Tuning a minibinder against an EF-hand protein

The target was an EF-hand domain-containing protein from Carpediemonas membranifera, possibly just one domain of it: MTVISTAEFDELENQIREMINEGGRAKALELWNRFDYNGSGQLSLAEIDKQITEEFPLLNNTDALIRAFYFTTVGCMDTEAYKKAQGEDAYVQKNEFMKLLRNIFYFNKLWSVFDEIDTDDDRRVSVDEFVAGTDECGLELSPEEAAAKFEEIDTNGGGMILFSEFVQFVADSKIQVD

The starting design was a 72-residue minibinder: QRRRREERRERRRKFFEKMFALILIIAAALLKKNKGSGNVAEAKKKAKSLIKFARKWTKYYKDDDDDFDDLQ

A model of the two together, with the target as the first chain:
Amino acid sequence: MTVISTAEFDELENQIREMINEGGRAKALELWNRFDYNGSGQLSLAEIDKQITEEFPLLNNTDALIRAFYFTTVGCMDTEAYKKAQGEDAYVQKNEFMKLLRNIFYFNKLWSVFDEIDTDDDRRVSVDEFVAGTDECGLELSPEEAAAKFEEIDTNGGGMILFSEFVQFVADSKIQVD
Amino acid sequence: QRRRREERRERRRKFFEKMFALILIIAAALLKKNKGSGNVAEAKKKAKSLIKFARKWTKYYKDDDDDFDDLQ
Repeated sequence: MTVISTAEFDELENQIREMINEGGRAKALELWNRFDYNGSGQLSLAEIDKQITEEFPLLNNTDALIRAFYFTTVGCMDTEAYKKAQGEDAYVQKNEFMKLLRNIFYFNKLWSVFDEIDTDDDRRVSVDEFVAGTDECGLELSPEEAAAKFEEIDTNGGGMILFSEFVQFVADSKIQVD
Repeated sequence: QRRRREERRERRRKFFEKMFALILIIAAALLKKNKGSGNVAEAKKKAKSLIKFARKWTKYYKDDDDDFDDLQ
């Protein structure tokens, strides 16, 4: 897996941002047409995987790509939900294309952060360390609000969070369909 | 069609709430890892950059539910 530098991420973000505004729409449509090389009007995961490798080779994390795809189509990263996706949920629609590209970028950046944080470390974060970290980052959360957010993540109730639980928390989020 | 769009919006909203919490955990871990070293200022800068990244990502979805042609 290739590690992308901060400067490379900034450049990729700028490229995507330029396509989002009205002046970049023609460029975005040209890119869509290269992704939709079969002319079906919608994109499968396989088509996106092939074209992202050619167009944005630095956004090459397979886990990030899969999660970005299903986040775009069904709004979740829950493995059970995307295994059952059918119909429109199995394809990215044209009006979702720029959202897809943004999600591919942001999920790749998130995974690069995970890679930068050595997951073999026994990193544990207590509720007190979490509260202090939110204060130092200027988030203007009360200690009570910060503690409540900690408990949202602390799935085993032990008062400490491991980095492996971070990845599992993101990967295993389940969304109930009403 | 409308119902499925509302369900996707709600799923994304729930994800962003959890993602902010995840980013805060990462920020706290970075500060803990660098505690007692000369890297605290760098760790704070990195943690704030992560939070800015999460806010940008959320912004693209708060008011944007619609067509490719209406890039927000």

The site was mostly helical. The binder's first helix ran from target F71 and V74 across a hydrophobic surface that included F114, F130, I153 and F166. Its second helix lay against target Y106, V113 and C137, with salt bridges around the edges. All structures and binding effects here were computed, not measured. Each variant was made from the best design so far, the incumbent, and compared with it. Mutations always refer to the binder.

E7R/L50G changed E7, which had no steady partner, and L50, which rested on target V113. This pair was predicted to weaken the interaction, and the variant could not be placed with confidence. Glycine removes a hydrophobic side chain and destabilizes helices, so L50G is the likelier cause, though it was not tested alone.

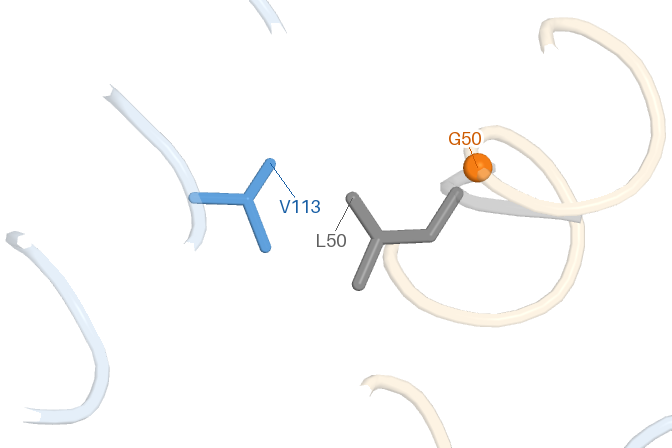
L50G beside target V113, with the old side chain in gray, the new one in orange and target residues in blue. Here and below, any dashes link polar atoms that lie close in one sampled model; a bond that most other predictions lack is treated as absent in the text.

D67H replaced a third-helix residue with no lasting target contact. The variant was predicted to perform on par with the incumbent and was not kept. H67 found no partner either, and new contacts from binder F68 and D70 brought no clear gain.

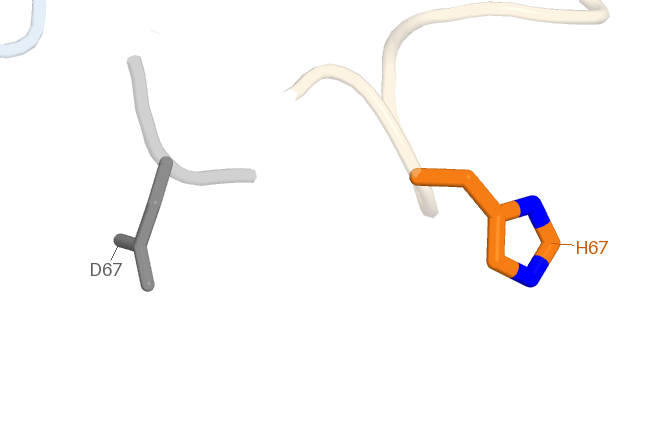
D67H, with the old binder laid onto the new pose and no target residue near enough to draw.

L22I/I25A altered two first-helix residues: L22 touched target F114, F166 and V170, and I25 touched F130, I153, I161 and F166. Predicted binding improved, making this the incumbent. I22 met target I153 and F166, A25 met F130, I161 and F163, and binder W57 gained target L110. A smaller residue at 25 may have let the helix settle better, but the two mutations were not separated.

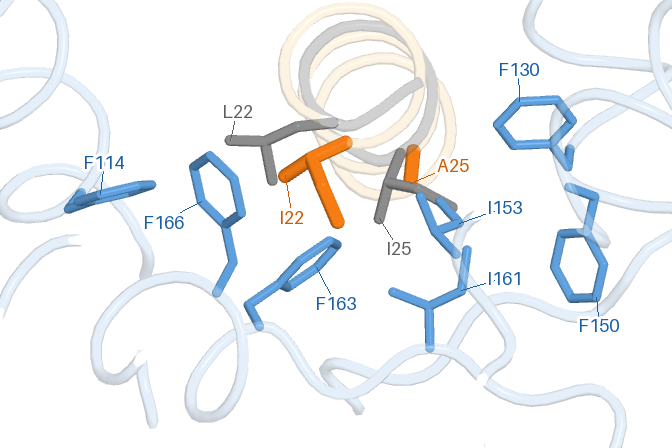
L22I/I25A among target F114, F130, I153, I161, F163 and F166.

R11A/F15P/F16K changed R11, which hydrogen-bonded to the backbone of target V74, and two phenylalanines against target F71, with F15 also reaching M77 and F107. The trio weakened the modelled interaction and left no reliable pose. Losing both rings while adding a proline and a charge probably disrupted this hydrophobic patch.

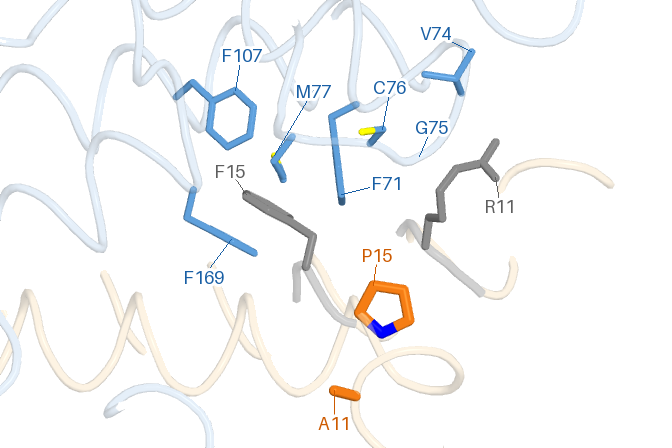
R11A and F15P near target F71, V74, M77 and F107.

R8W/A47E replaced R8, which leaned on target V74, and A47, which only grazed target C137. In the prediction, this variant performed far worse than the incumbent, with no dependable placement. Tryptophan may have been too bulky for its spot, or glutamate unwelcome near acidic target E136.

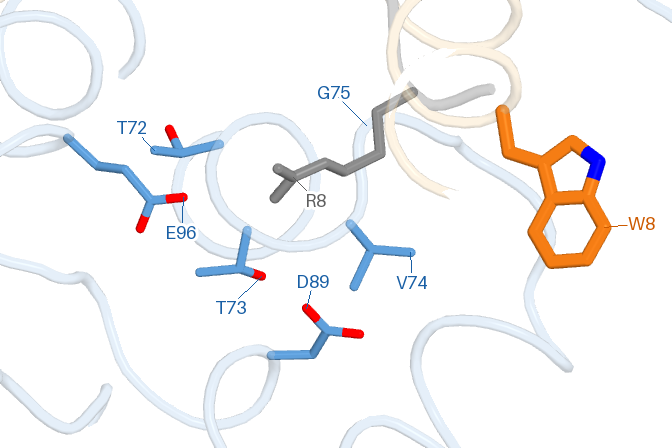
R8W laid onto the earlier design's pose, near target T73, V74, D89 and E96.

K46R/D67E/F68G changed K46, paired with target E116, D67, by now paired with target R102, and F68, which touched target N95 and M98. Computed binding held steady, and the incumbent stayed. R46 preserved its salt bridge, while E67 and G68 had no stable partners. These third-helix contacts therefore seemed to contribute little.

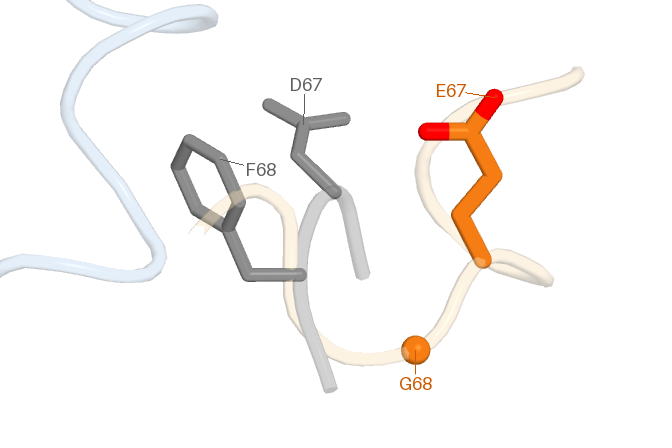
D67E and F68G, with the old binder laid onto the new pose and no target residue close enough to show.

K33E/F53Y/Y61F involved K33, which brushed target D118 and D121, F53, against target Y106, K109 and L110, and Y61, which touched target F71 and K99 and hydrogen-bonded to N103. The combination was predicted to weaken the interaction greatly, and its pose was uncertain. An acid near acids, an added hydroxyl at 53 and a lost one at 61 could each have contributed.

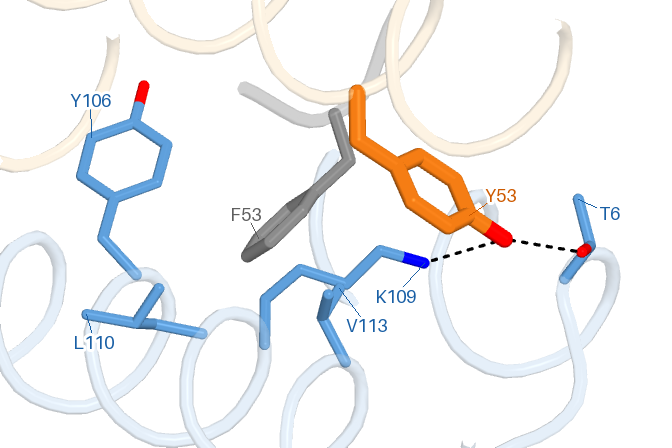
F53Y beside target Y106, K109, L110 and V113.

K44R swapped a lysine that formed a salt bridge with target E136. The variant was predicted to outperform the incumbent and took its place. Yet R44 made only glancing contact with E136, and binder A29 lost target F163. The contacts do not explain this gain.

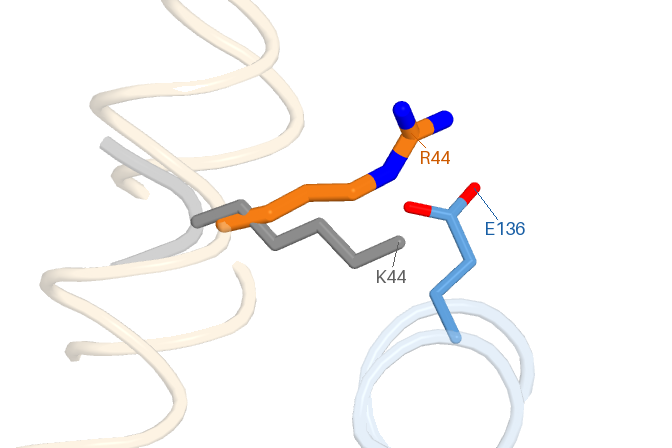
K44R next to target E136.

K14A/F16M/E42L changed two residues without steady partners, K14 and E42, along with F16, which lay on target F71. Predicted binding deteriorated. M16 still touched F71, but binder F15 lost target F169 and binder F53 lost target L110, despite gains at positions 26 and 29. Methionine may be a poorer partner for F71 than a ring, though the other mutations could share the blame.

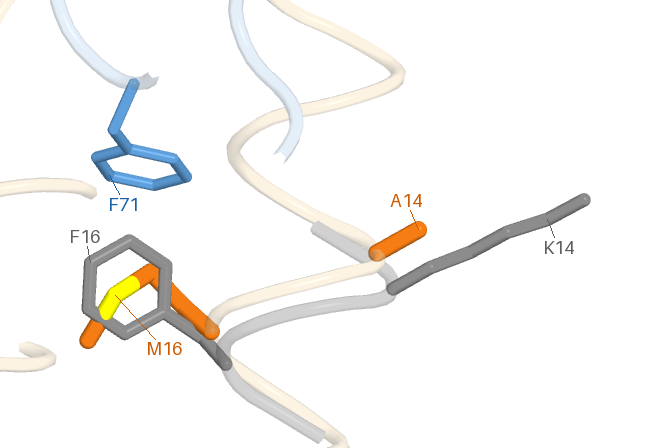
K14A and F16M, with target F71.

A21P/I26M replaced A21, against target K149 and I153, and I26, against target I117. The pair weakened the computed interaction and was dropped. P21 kept alanine's partners, and M26 reached target L110, V113, F114 and F166, while binder F15 lost target F169 and binder F20 lost target K149. Methionine's wider reach was evidently not enough in this design.

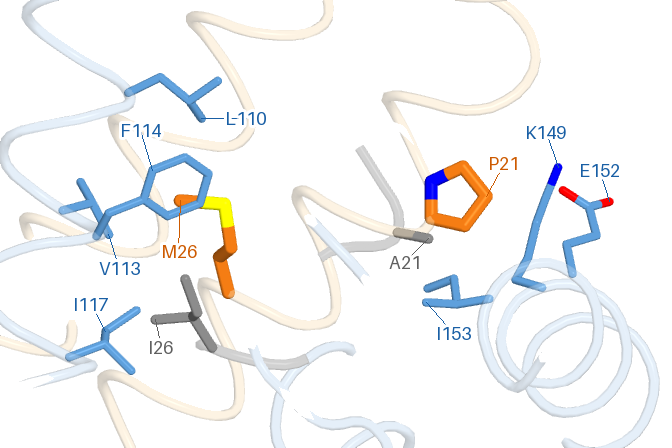
A21P/I26M with target L110, V113, F114, I117, K149 and I153.

K14A/I26M combined changes at the unpartnered K14 and at I26, still touching target I117. The variant was predicted to perform worse than the incumbent. M26 spread over target L110, V113, F114, I117 and F163, while binder F53 and W57 both lost L110. Methionine might have displaced them, but K14A had also appeared in an earlier losing variant, so the cause remained open.

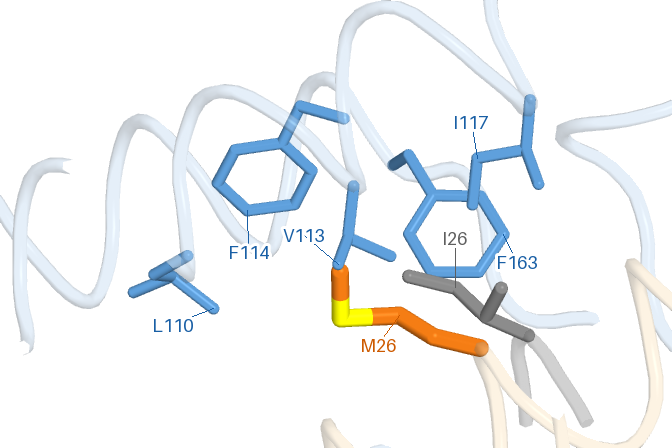
I26M among target L110, V113, F114, I117 and F163.

F15Y/A21Y put tyrosines in place of F15, nestled among target F71, M77, F107 and F169, and A21, beside target K149 and I153. Modelled binding declined. Y21 found no new partners, while Y15 kept F71 but traded the rest for target C76 and I175. Its hydroxyl may have steered the ring out of the hydrophobic pocket.

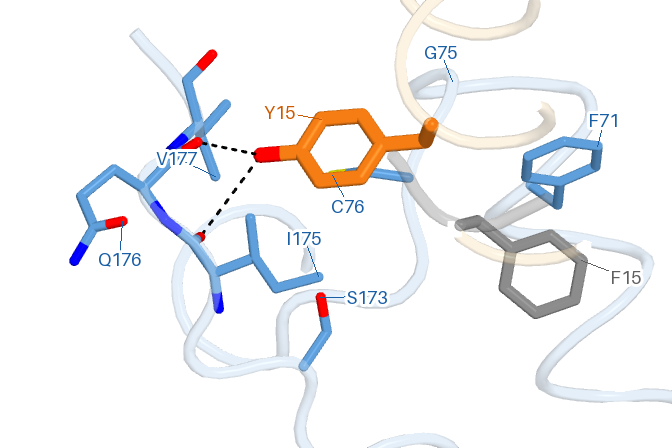
F15Y near target F71, C76 and I175.

F20T/A29T changed F20, which lay along target K149, and A29, lightly touching target V125. The pair sharply weakened the predicted interaction, and no trustworthy pose emerged. Threonine branches close to the backbone and suits helices less well, so a pair of them may have unsettled the first helix.

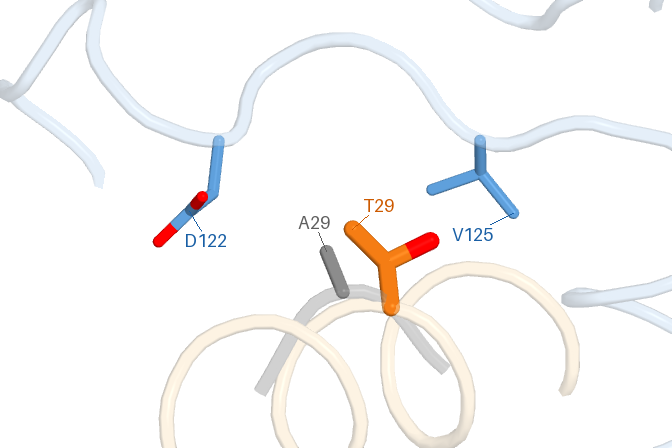
A29T laid onto the earlier design's pose, near target D122 and V125.

R8K/N34Y/A54H altered R8, on target V74, and N34 and A54, neither of which had a steady partner. The variant was predicted to do better than the incumbent and replaced it. K8 hydrogen-bonded to the backbone of target T73 and formed salt bridges with D89 and E96. Y34 hydrogen-bonded to target E116, and H54 to target Y106. Each added a plausible polar anchor, so none can take sole credit.

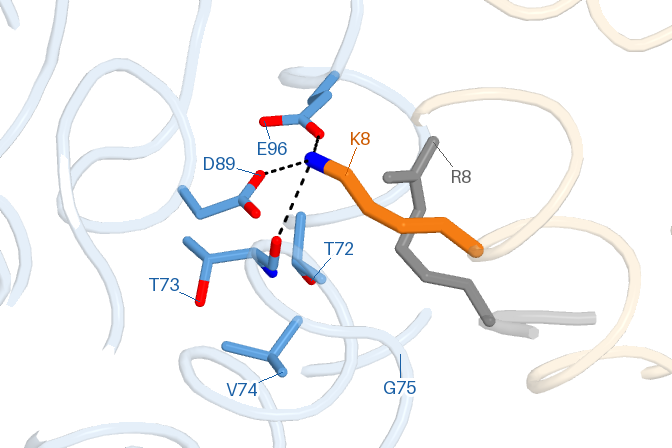
R8K with target T73, V74, D89 and E96.

A29P replaced an alanine that now sat against target I117 and F163. Computed binding worsened. P29 kept only I117, and binder F15, F20 and L30 lost contacts, although M19 and I23 gained target L110. Proline cannot donate a backbone hydrogen bond and may have bent the helix here. Together with the threonine variant, this suggested that position 29 prefers a small, helix-friendly residue.

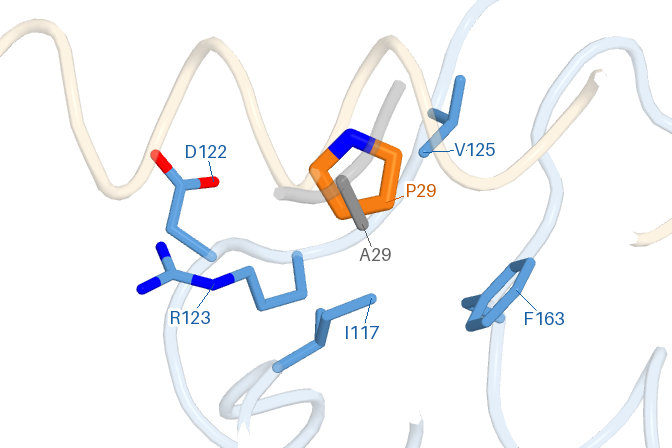
A29P near target I117, V125 and F163.

A21P/I26M came up again, this time with A21 touching target I153 and I26 touching target F163 and F166. The pair was predicted to strengthen the interaction greatly, and it was carried forward. P21 met target K149 and I153, and M26 covered L110, V113, F114, I117 and F163. Binder M19 gained target L110, and binder W57 hydrogen-bonded to the backbone of target R102.

The same pair had lost before R8K/N34Y/A54H arrived, so those mutations may have held the helices where proline and methionine could fit. M26 had touched these very residues in the losing K14A/I26M variant, so its contacts alone do not explain the reversal.

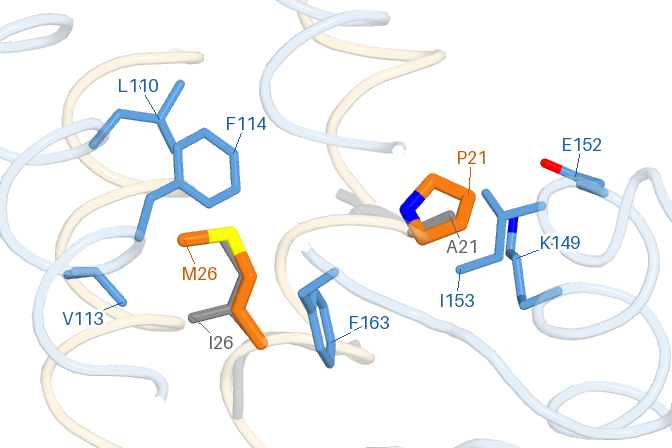
A21P/I26M with target L110, V113, F114, K149, I153 and F163.

R12Q/G36R/F53L changed R12, which hydrogen-bonded to the backbones of target F71 and T72 close to the like-charged K99, the unpartnered G36, and F53, against target F105, Y106 and K109. The variant was predicted to match the incumbent and was not kept. Q12 retained the bond to F71, R36 paired with target D122, and L53 kept phenylalanine's partners. Binder K8 lost its bridge to target D89, so gains and losses may have cancelled.

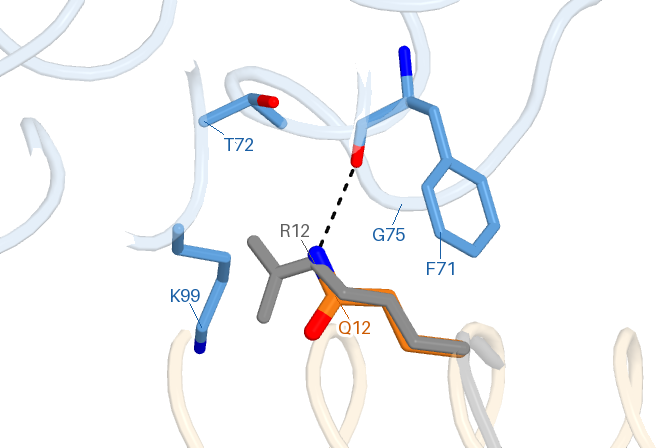
R12Q near target F71, T72, G75 and K99.

The best design carried R8K/A21P/L22I/I25A/I26M/N34Y/K44R/A54H. It had a confidently modelled interface and far better predicted binding than the start: QRRRREEKRERRRKFFEKMFPIILAMAAALLKKYKGSGNVAEARKKAKSLIKFHRKWTKYYKDDDDDFDDLQ

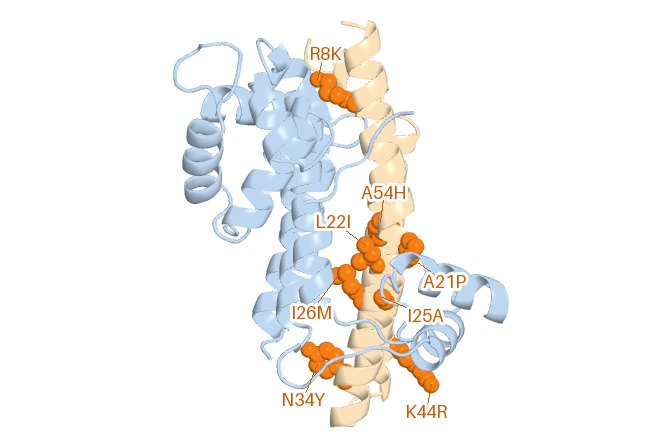
The final complex, with the target in pale blue, the binder in pale orange and side chains that differ from the start as orange spheres.

For this target, the predictions favor a hydrophobic first-helix face: phenylalanines at binder 15 and 16 against target F71, isoleucine at 22 against F166, and alanines at 25 and 29 against F130 and I117. Proline at 21 and methionine at 26 were favored together, but only once K8, Y34 and H54 were present. On the second helix, the best model placed binder L50 on target V113, and F53 and W57 on target Y106, with leucine apparently tolerated at 53.

Around that core, the predictions favor basic residues at binder 8, 44 and 46, facing target D89, E136 and E116. They also favor hydrogen-bonding side chains at binder 34, 54 and 61, facing target E116, Y106 and N103. Binder 67 and 68 seemed to matter little.

The clearest thing to avoid was proline at binder 29. Proline or tyrosine at 15, tryptophan at 8, glycine at 50, threonines at 20 and 29, and acids at 33 or 47 were also disfavored, though each was tested only alongside other mutations.